Interviewer: The target is a bacterial non-canonical purine NTP pyrophosphatase: MIDRVALVTGNAGKAREYSSLLGVEVTATRLDLVEIQSLDVATVVESKAADAYAKLHRPVLVDDTGLALDAWNGLPGALVAWFLDTVGTQGLLAMAAGVADRGATATTALGYADATGVRVFTGTVHGMLTTEPRGSGGFGYDTIFVPSGSTQTFAEMPSEEKNAISHRRLAADALREALETSAS

The starting design is a 67-residue minibinder: MTLKELLILLEKEQVEKIRRSPNYSEEKLRRFQEVWSEMIEKFDAAGVPASEEFFTAFSDKFVEQFL

This is the structural model for those sequences.
């Protein structure tokens, strides 16, 4: 379908992950995007993708990731990066220490923009918050999230194991399927 | 102080910063208030601890996207 696409990110590791997940060359590209703020990752990503395409005039990917705590009515959601940047994973766990229901949902929204417009694909993984950070791999909230069906955090997993089941994998799979269907 | 009272107080402080910004627009203010209002509702209903230190730091970082 496509054989090369830009991902607007400052994280080259993310571009490598998407290259593996999509089976195409994904190149990390830095742009100053207009970023709206919302609790919903899909809303953020839709806006970012439109702005990125308007600036690049080429097929482009953007993403955003959220963490929704059941006990917090889906917060912090798309704001999780701000929470982690402010107090880290330890601080987030401390704020959530008193909740009995440790249910959480990890979500990636992956936005694809081309000449036909913007399409947003989401992947979700349900799991649990830990009581302490565990593991050293991955990034973001990986040390405090245990996906359903595992006893390990994403940060304790080898990257291949994480990438086989992650919310990012699910979003990438949805994108790939939609692009293949449109091409046929 | 309740979490709702804290977040309302912080909202007032951050709205003042937005209004003084050389990049001010009514759209930026409206977007800030929409997100903040939703956050107040969800956090208050969930019973999240009213950490003044955390929410002050968070609001200061968050508002920069609107300045």

Where do they meet?

Designer: The binder's second and third helices, with the loop between them, cover a largely hydrophobic target patch including Trp72, Leu75, Trp82, Phe83 and Met95. The target's Gln37 and Asp85 offer polar partners. All structures and outcomes here are computed, with each effect based on how a model rates the predicted interface.

Interviewer: Round one is Glu38Met/Ala57Val. Glu38 rests on the target's Leu39, and Ala57 grazes its Thr86. What happens?

Designer: The pair is predicted to be very harmful. No reliable pose emerges, so contacts cannot explain why.

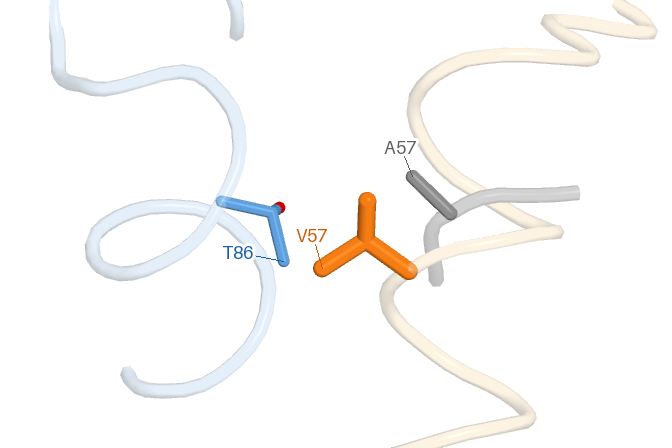
Ala57Val near target Thr86, with the old side chain in gray, the new in orange and target residues in blue. Dashes in these pictures mark polar contacts in a single prediction; the discussion ignores those that don't recur across predictions.

Interviewer: What about Arg31Gln/Glu53Asp/Lys61Arg? Arg31 brushes target Ile36, and Glu53 has no lasting partner. Lys61 lies on target Trp82 and grips Asp85 by a salt bridge and a hydrogen bond to its backbone.

Designer: These are predicted to be harmless, with no real gain, so the start remains the current lead. Arg61 keeps the salt bridge, loses the hydrogen bond and adds target Thr86. Either positive side chain seems to serve.

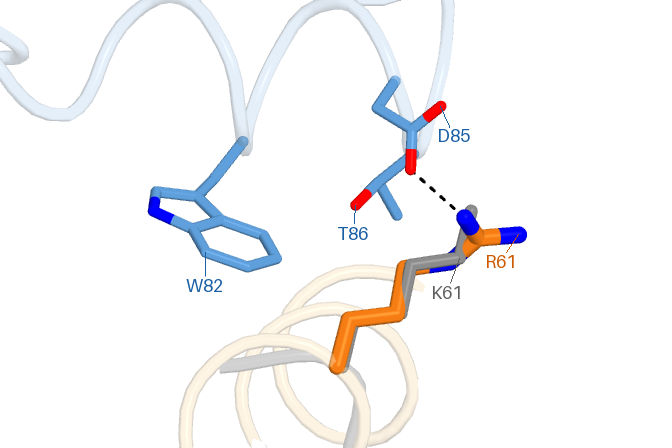
Lys61Arg with target Trp82, Asp85 and Thr86.

Interviewer: In Phe62Glu/Gln65Tyr, both old residues touch target Gln37, and Gln65 also meets Trp82.

Designer: That ranks far higher and becomes the current lead. Yet Glu62 only skims target Trp82, and Tyr65 finds no stable contact. The binder shifts, bringing its Val35, Lys42 and Glu53 against target Leu39, Asn73 and Gly91 respectively. The gain may come from that repositioning.

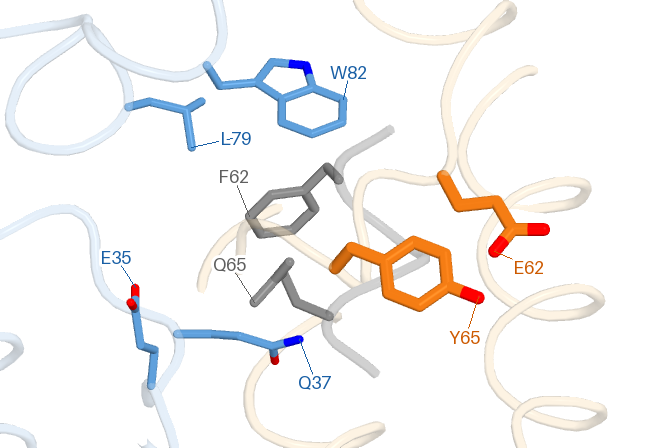
Gln65Tyr and Phe62Glu with target Glu35, Gln37, Leu79 and Trp82.

Interviewer: And Arg31Asn/Ser51Tyr/Phe54Tyr? Arg31 now lies against target Ile36 and Gln37. Phe54 sits on target Met95, which Ser51 just reaches.

Designer: It ranks far lower. The model cannot place the binder with confidence, leaving the cause unclear.

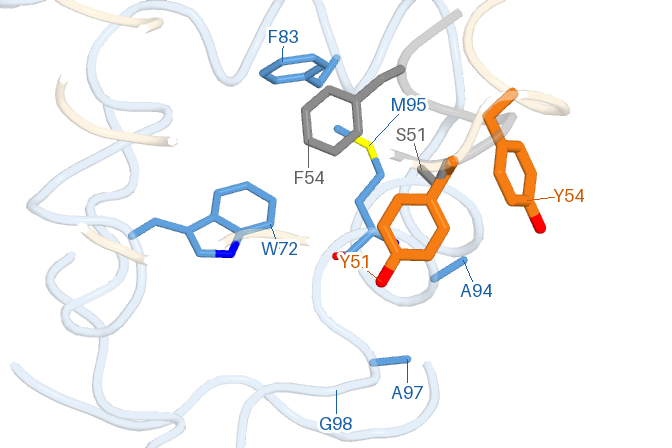
Phe54Tyr and Ser51Tyr overlaid on the earlier pose, near target Trp72, Phe83, Ala94 and Met95.

Interviewer: Take Ser51Tyr/Phe54Tyr/Glu62Phe. Ser51 and Phe54 start by target Met95 again, and Glu62 grazes Trp82.

Designer: This set is predicted to be helpful and becomes the current lead. In a shifted pose, Tyr51 leans on target Met95, while Tyr54 spans Val87, Gly91, Ala94 and Met95. Phe62 meets target Gln37, Leu79 and Trp82. The rings probably bury more hydrophobic surface. Round four had the same tyrosines, so their value seems to depend on binder position 31, 62 or both.

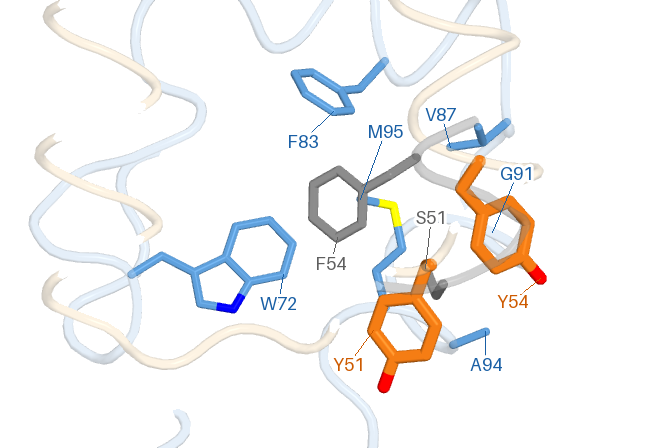
Phe54Tyr and Ser51Tyr with target Val87, Gly91, Ala94 and Met95.

Interviewer: How does Arg31Met/Phe55Lys/Lys61Glu fare? Arg31 brushes target Ile36, Phe55 covers Phe83 and Met95, and Lys61 touches Trp82 and Thr86.

Designer: Much lower in the ranking. Met31 settles on target Ile36, but Lys55 holds nothing and Glu61 keeps only Thr86. A charge probably suits the greasy surface under binder position 55 poorly, and target Asp85 may repel Glu61.

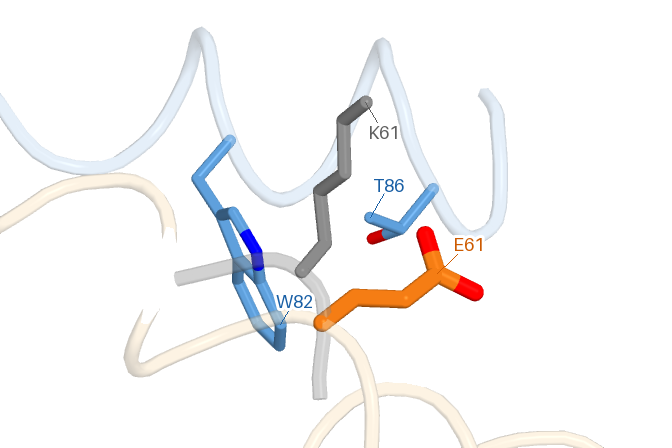
Lys61Glu with target Trp82 and Thr86.

Interviewer: Consider Arg31Asn/Lys61Arg/Tyr65Gln. Arg31 and Lys61 start as before. Tyr65 now touches target Glu35, Gln37 and Trp82, hydrogen-bonding to the Glu35 backbone.

Designer: The variant ranks higher and takes over as the current lead. Asn31 hydrogen-bonds to the backbone of target Gln37, Arg61 forms a salt bridge with Asp85, and Gln65 keeps Gln37 and Trp82. Binder Phe58 also gains target Leu79. The new polar links plausibly help, though no swap earns the credit alone.

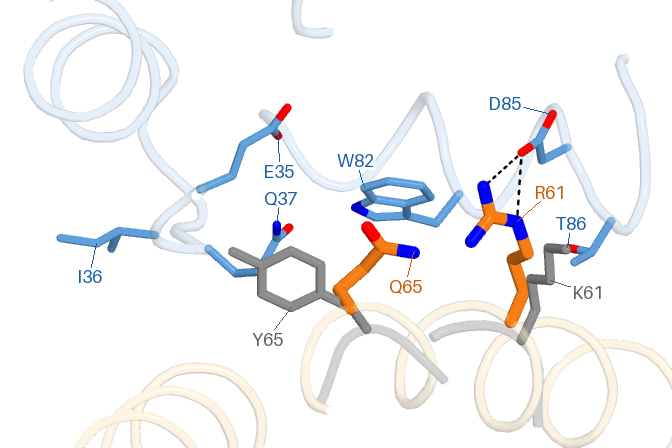
Tyr65Gln and Lys61Arg with target Glu35, Gln37, Trp82, Asp85 and Thr86.

Interviewer: What of Val48Thr/Tyr51Asn/Phe66Ala? Val48 touches target Trp72 and Phe66 touches Gln37. Tyr51 lies on target Met95 and hydrogen-bonds to its backbone.

Designer: Together they are predicted to be very harmful. Thr48 stays on target Trp72, but Asn51 lets go of Met95 and Ala66 hardly reaches Gln37. Removing the rings likely loosens both ends of the binder's third helix.

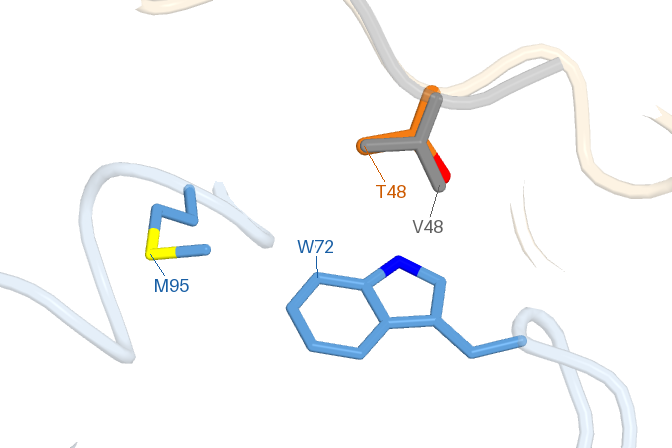
Val48Thr with target Trp72 and Met95.

Interviewer: Then Asn31Arg/Phe43Tyr/Arg61Ile. Asn31 and Arg61 hold their links to target Gln37 and Asp85, and Phe43 nestles among Trp72, Leu75 and Phe83.

Designer: This ranks far lower. The hydrogen bond and salt bridge vanish, and Tyr43 loses target Phe83. Its hydroxyl may fit badly among nonpolar neighbors, but the lost polar links could matter as much.

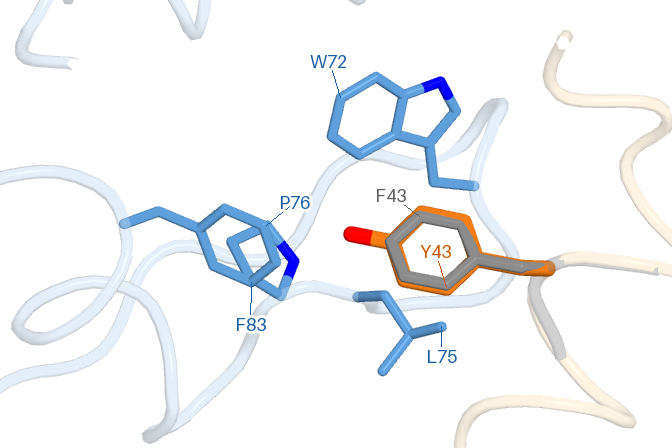
Phe43Tyr with target Trp72, Leu75, Pro76 and Phe83.

Interviewer: How about Met39Ala/Lys42Glu/Phe55Ile? Binder Met39 touches target Leu75. Lys42 lies along target Leu39, Asn73 and Leu75, with hydrogen bonds to Asn73, and Phe55 covers Phe83 and Met95.

Designer: The combination is predicted to be harmful. Ala39 only grazes the target, Glu42 gives up Leu39 and the bond to the Asn73 backbone, and Ile55 retains just Met95. Smaller side chains probably fill this surface less well.

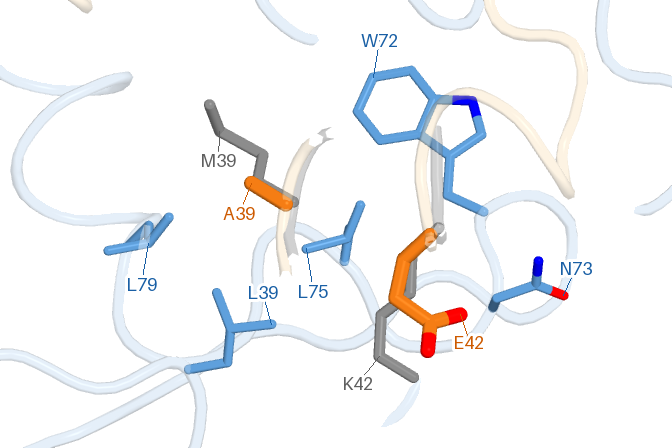
Lys42Glu and Met39Ala with target Leu39, Asn73, Leu75 and Leu79.

Interviewer: With Tyr54Leu/Phe66Gln, the old residues cover the target's Val87-to-Met95 patch and Gln37, respectively. Where does that land?

Designer: It ranks lower. Gln66 still meets target Gln37, but Leu54 misses Gly91 and Ala94. A flat ring may cover those small residues better than a branched chain.

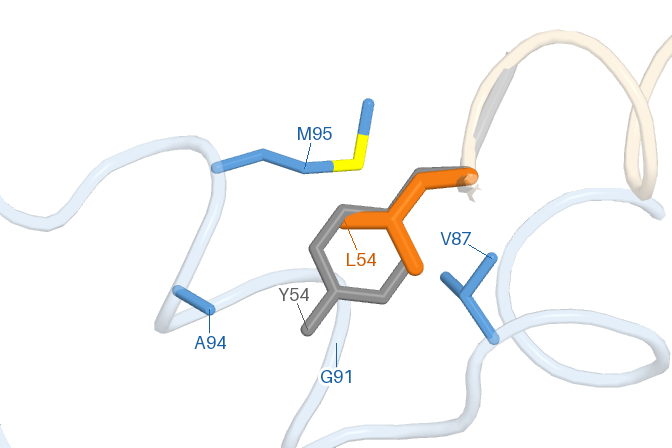
Tyr54Leu with target Val87, Gly91, Ala94 and Met95.

Interviewer: And Glu38Asn/Gln65Met? Glu38 rests on target Leu39, and Gln65 on Gln37 and Trp82.

Designer: The ranking hardly moves, and the current lead stays. Those contacts survive, and Met65 adds target Glu35. Binder position 38 apparently needs no charge, nor 65 an amide.

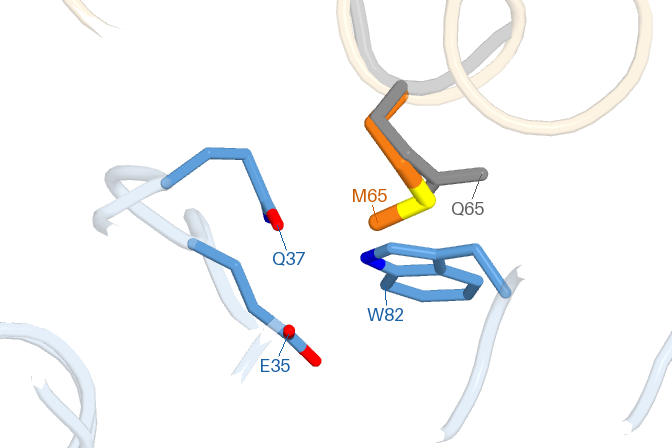
Gln65Met with target Glu35, Gln37 and Trp82.

Interviewer: In Phe58Val/Phe62Gly/Gln65Ile, all the old residues touch target Trp82. Phe58 also meets Leu79 and Phe83, Phe62 meets Gln37 and Leu79, and Gln65 meets Gln37.

Designer: The predicted harm is large. Val58 loses its hold, Gly62 merely skims target Thr86, and the binder moves so that Ile65 lands by Val87 and Met95. Losing both rings probably dismantles the central packing, and glycine may weaken the helix.

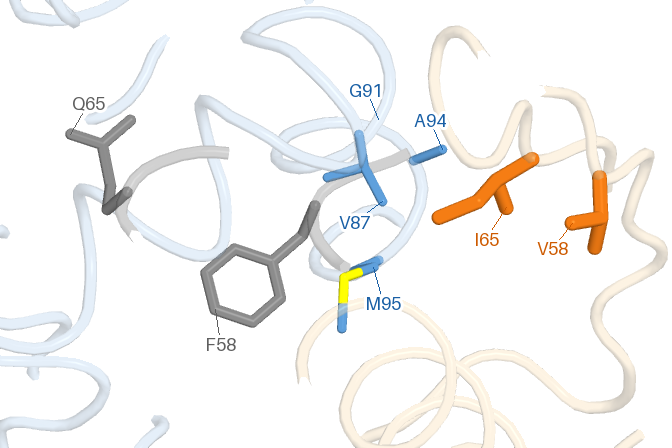
Gln65Ile and Phe58Val, with the old binder overlaid on the new pose, near target Val87, Gly91, Ala94 and Met95.

Interviewer: What follows from Ala45Leu/Tyr51Glu/Phe55Gln? Ala45 brushes target Asn73, while Tyr51 and Phe55 share Met95, and Phe55 also reaches Phe83.

Designer: A far lower rank. Leu45 fits against target Asn73, but Glu51 and Gln55 both disengage, and binder Tyr54 slips off target Val87 and Gly91. As in rounds six and eight, polar replacements for these rings seem to leave Met95 poorly covered.

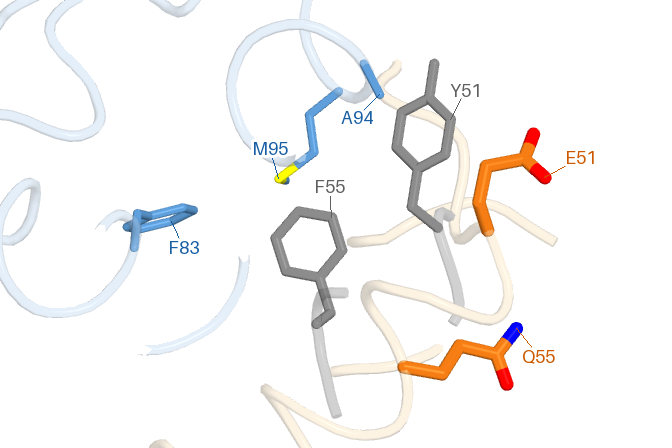
Phe55Gln and Tyr51Glu with target Phe83, Ala94 and Met95.

Interviewer: Take Tyr54Pro/Phe58Tyr. Tyr54 spans the patch around target Gly91, and Phe58 sits on Leu79, Trp82 and Phe83.

Designer: These are predicted to be severely harmful. The pose changes, Pro54 has no consistent partner, and Tyr58 just grazes target Ala94. Proline may distort the helix, or the new hydroxyl may resist burial.

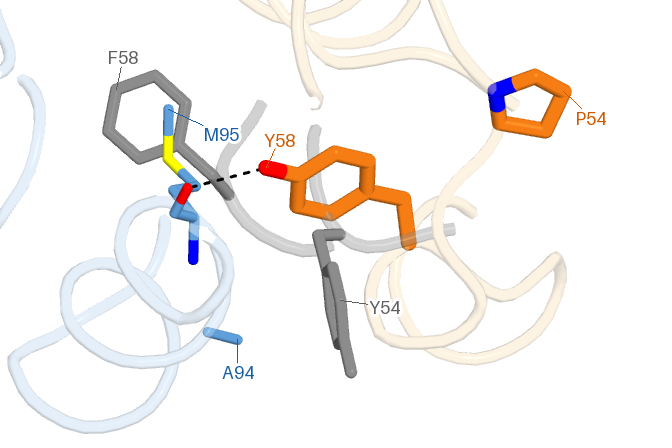
Phe58Tyr and Tyr54Pro, with the old binder overlaid on the new pose, near target Ala94 and Met95.

Interviewer: What about Ala46Glu/Tyr54Phe? Ala46 sits against target Trp72, and Tyr54 starts on the same patch.

Designer: That ranks much lower. Glu46 loses target Trp72, and Phe54 keeps only a faint touch on Ala94. Glutamate may be too large and polar beside that ring, though the missing hydroxyl at binder position 54 could also contribute.

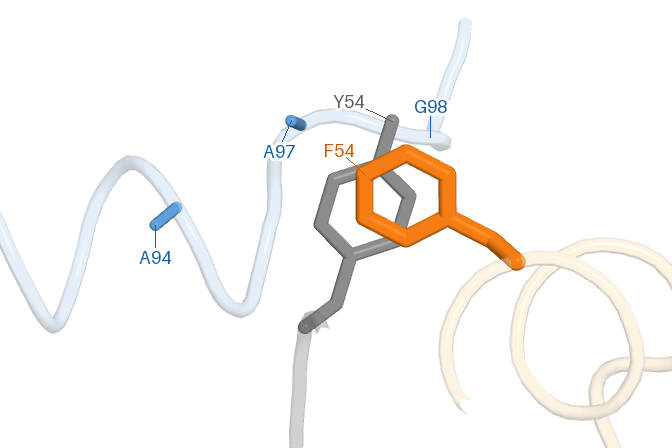
Tyr54Phe, with the old binder overlaid on the new pose, near target Ala94, Ala97 and Gly98.

Interviewer: And Tyr54His/Gln65Met, again starting from the target's Gly91 patch and from its Gln37 and Trp82?

Designer: The pair is predicted to be harmless, ranking about level with the current lead, which stays. His54 keeps target Val87, Gly91 and Met95, and Met65 again adds Glu35. A ring with a polar group seems sufficient at binder position 54.

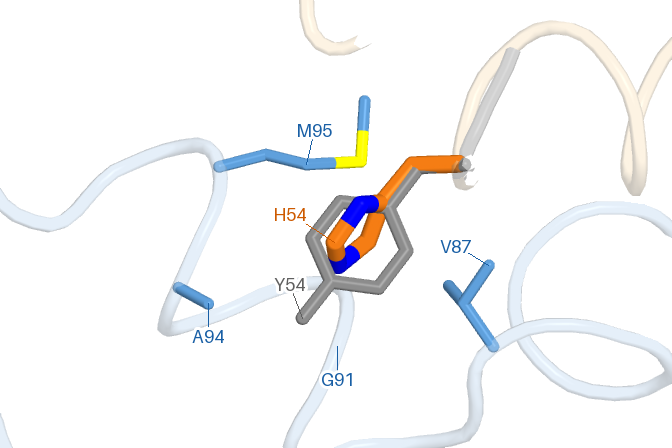
Tyr54His with target Val87, Gly91, Ala94 and Met95.

Interviewer: Which design is best overall?

Designer: The one from round seven: MTLKELLILLEKEQVEKIRRSPNYSEEKLRNFQEVWSEMIEKFDAAGVPAYEEYFTAFSDRFVEQFL

It carries Arg31Asn/Ser51Tyr/Phe54Tyr/Lys61Arg, since both swaps from round three are reversed along the way. It ranks far higher than the start, and its predicted interface is confident.

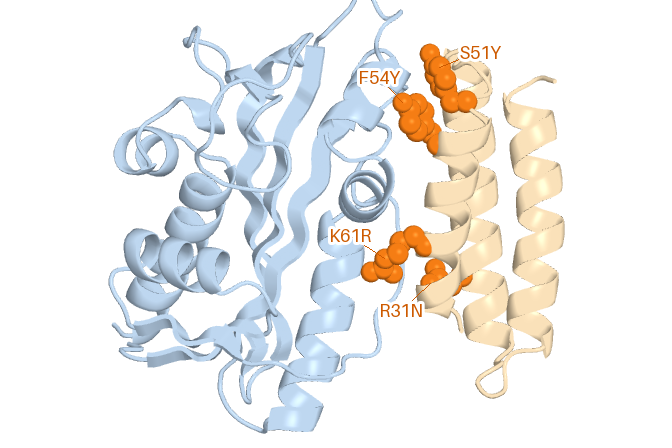
The final complex, with the target pale blue, the binder pale orange and side chains that differ from the start as orange spheres.

Interviewer: So what does this target want from a binder?

Designer: The predictions favor an aromatic core: binder Phe43, Phe55, Phe58 and Phe62 over the target's Leu75, Leu79, Trp82 and Phe83. Around target Met95, they favor binder Tyr51 and tyrosine or histidine at 54. At the rim, they favor Asn31 for the target's Gln37 backbone, Lys42 for its Asn73, and a positive residue at 61 for its Asp85. The best design also keeps a small Ala46 against target Trp72 and Phe66 on Gln37, while binder positions 38 and 65 allow some variety.

The predictions disfavor shrinking the core rings, adding hydroxyls at binder 43 or 58, putting charges or amides at 51 or 55, and placing glycine or proline in the third helix. Since the swaps all come in groups, these preferences for individual positions remain inferences.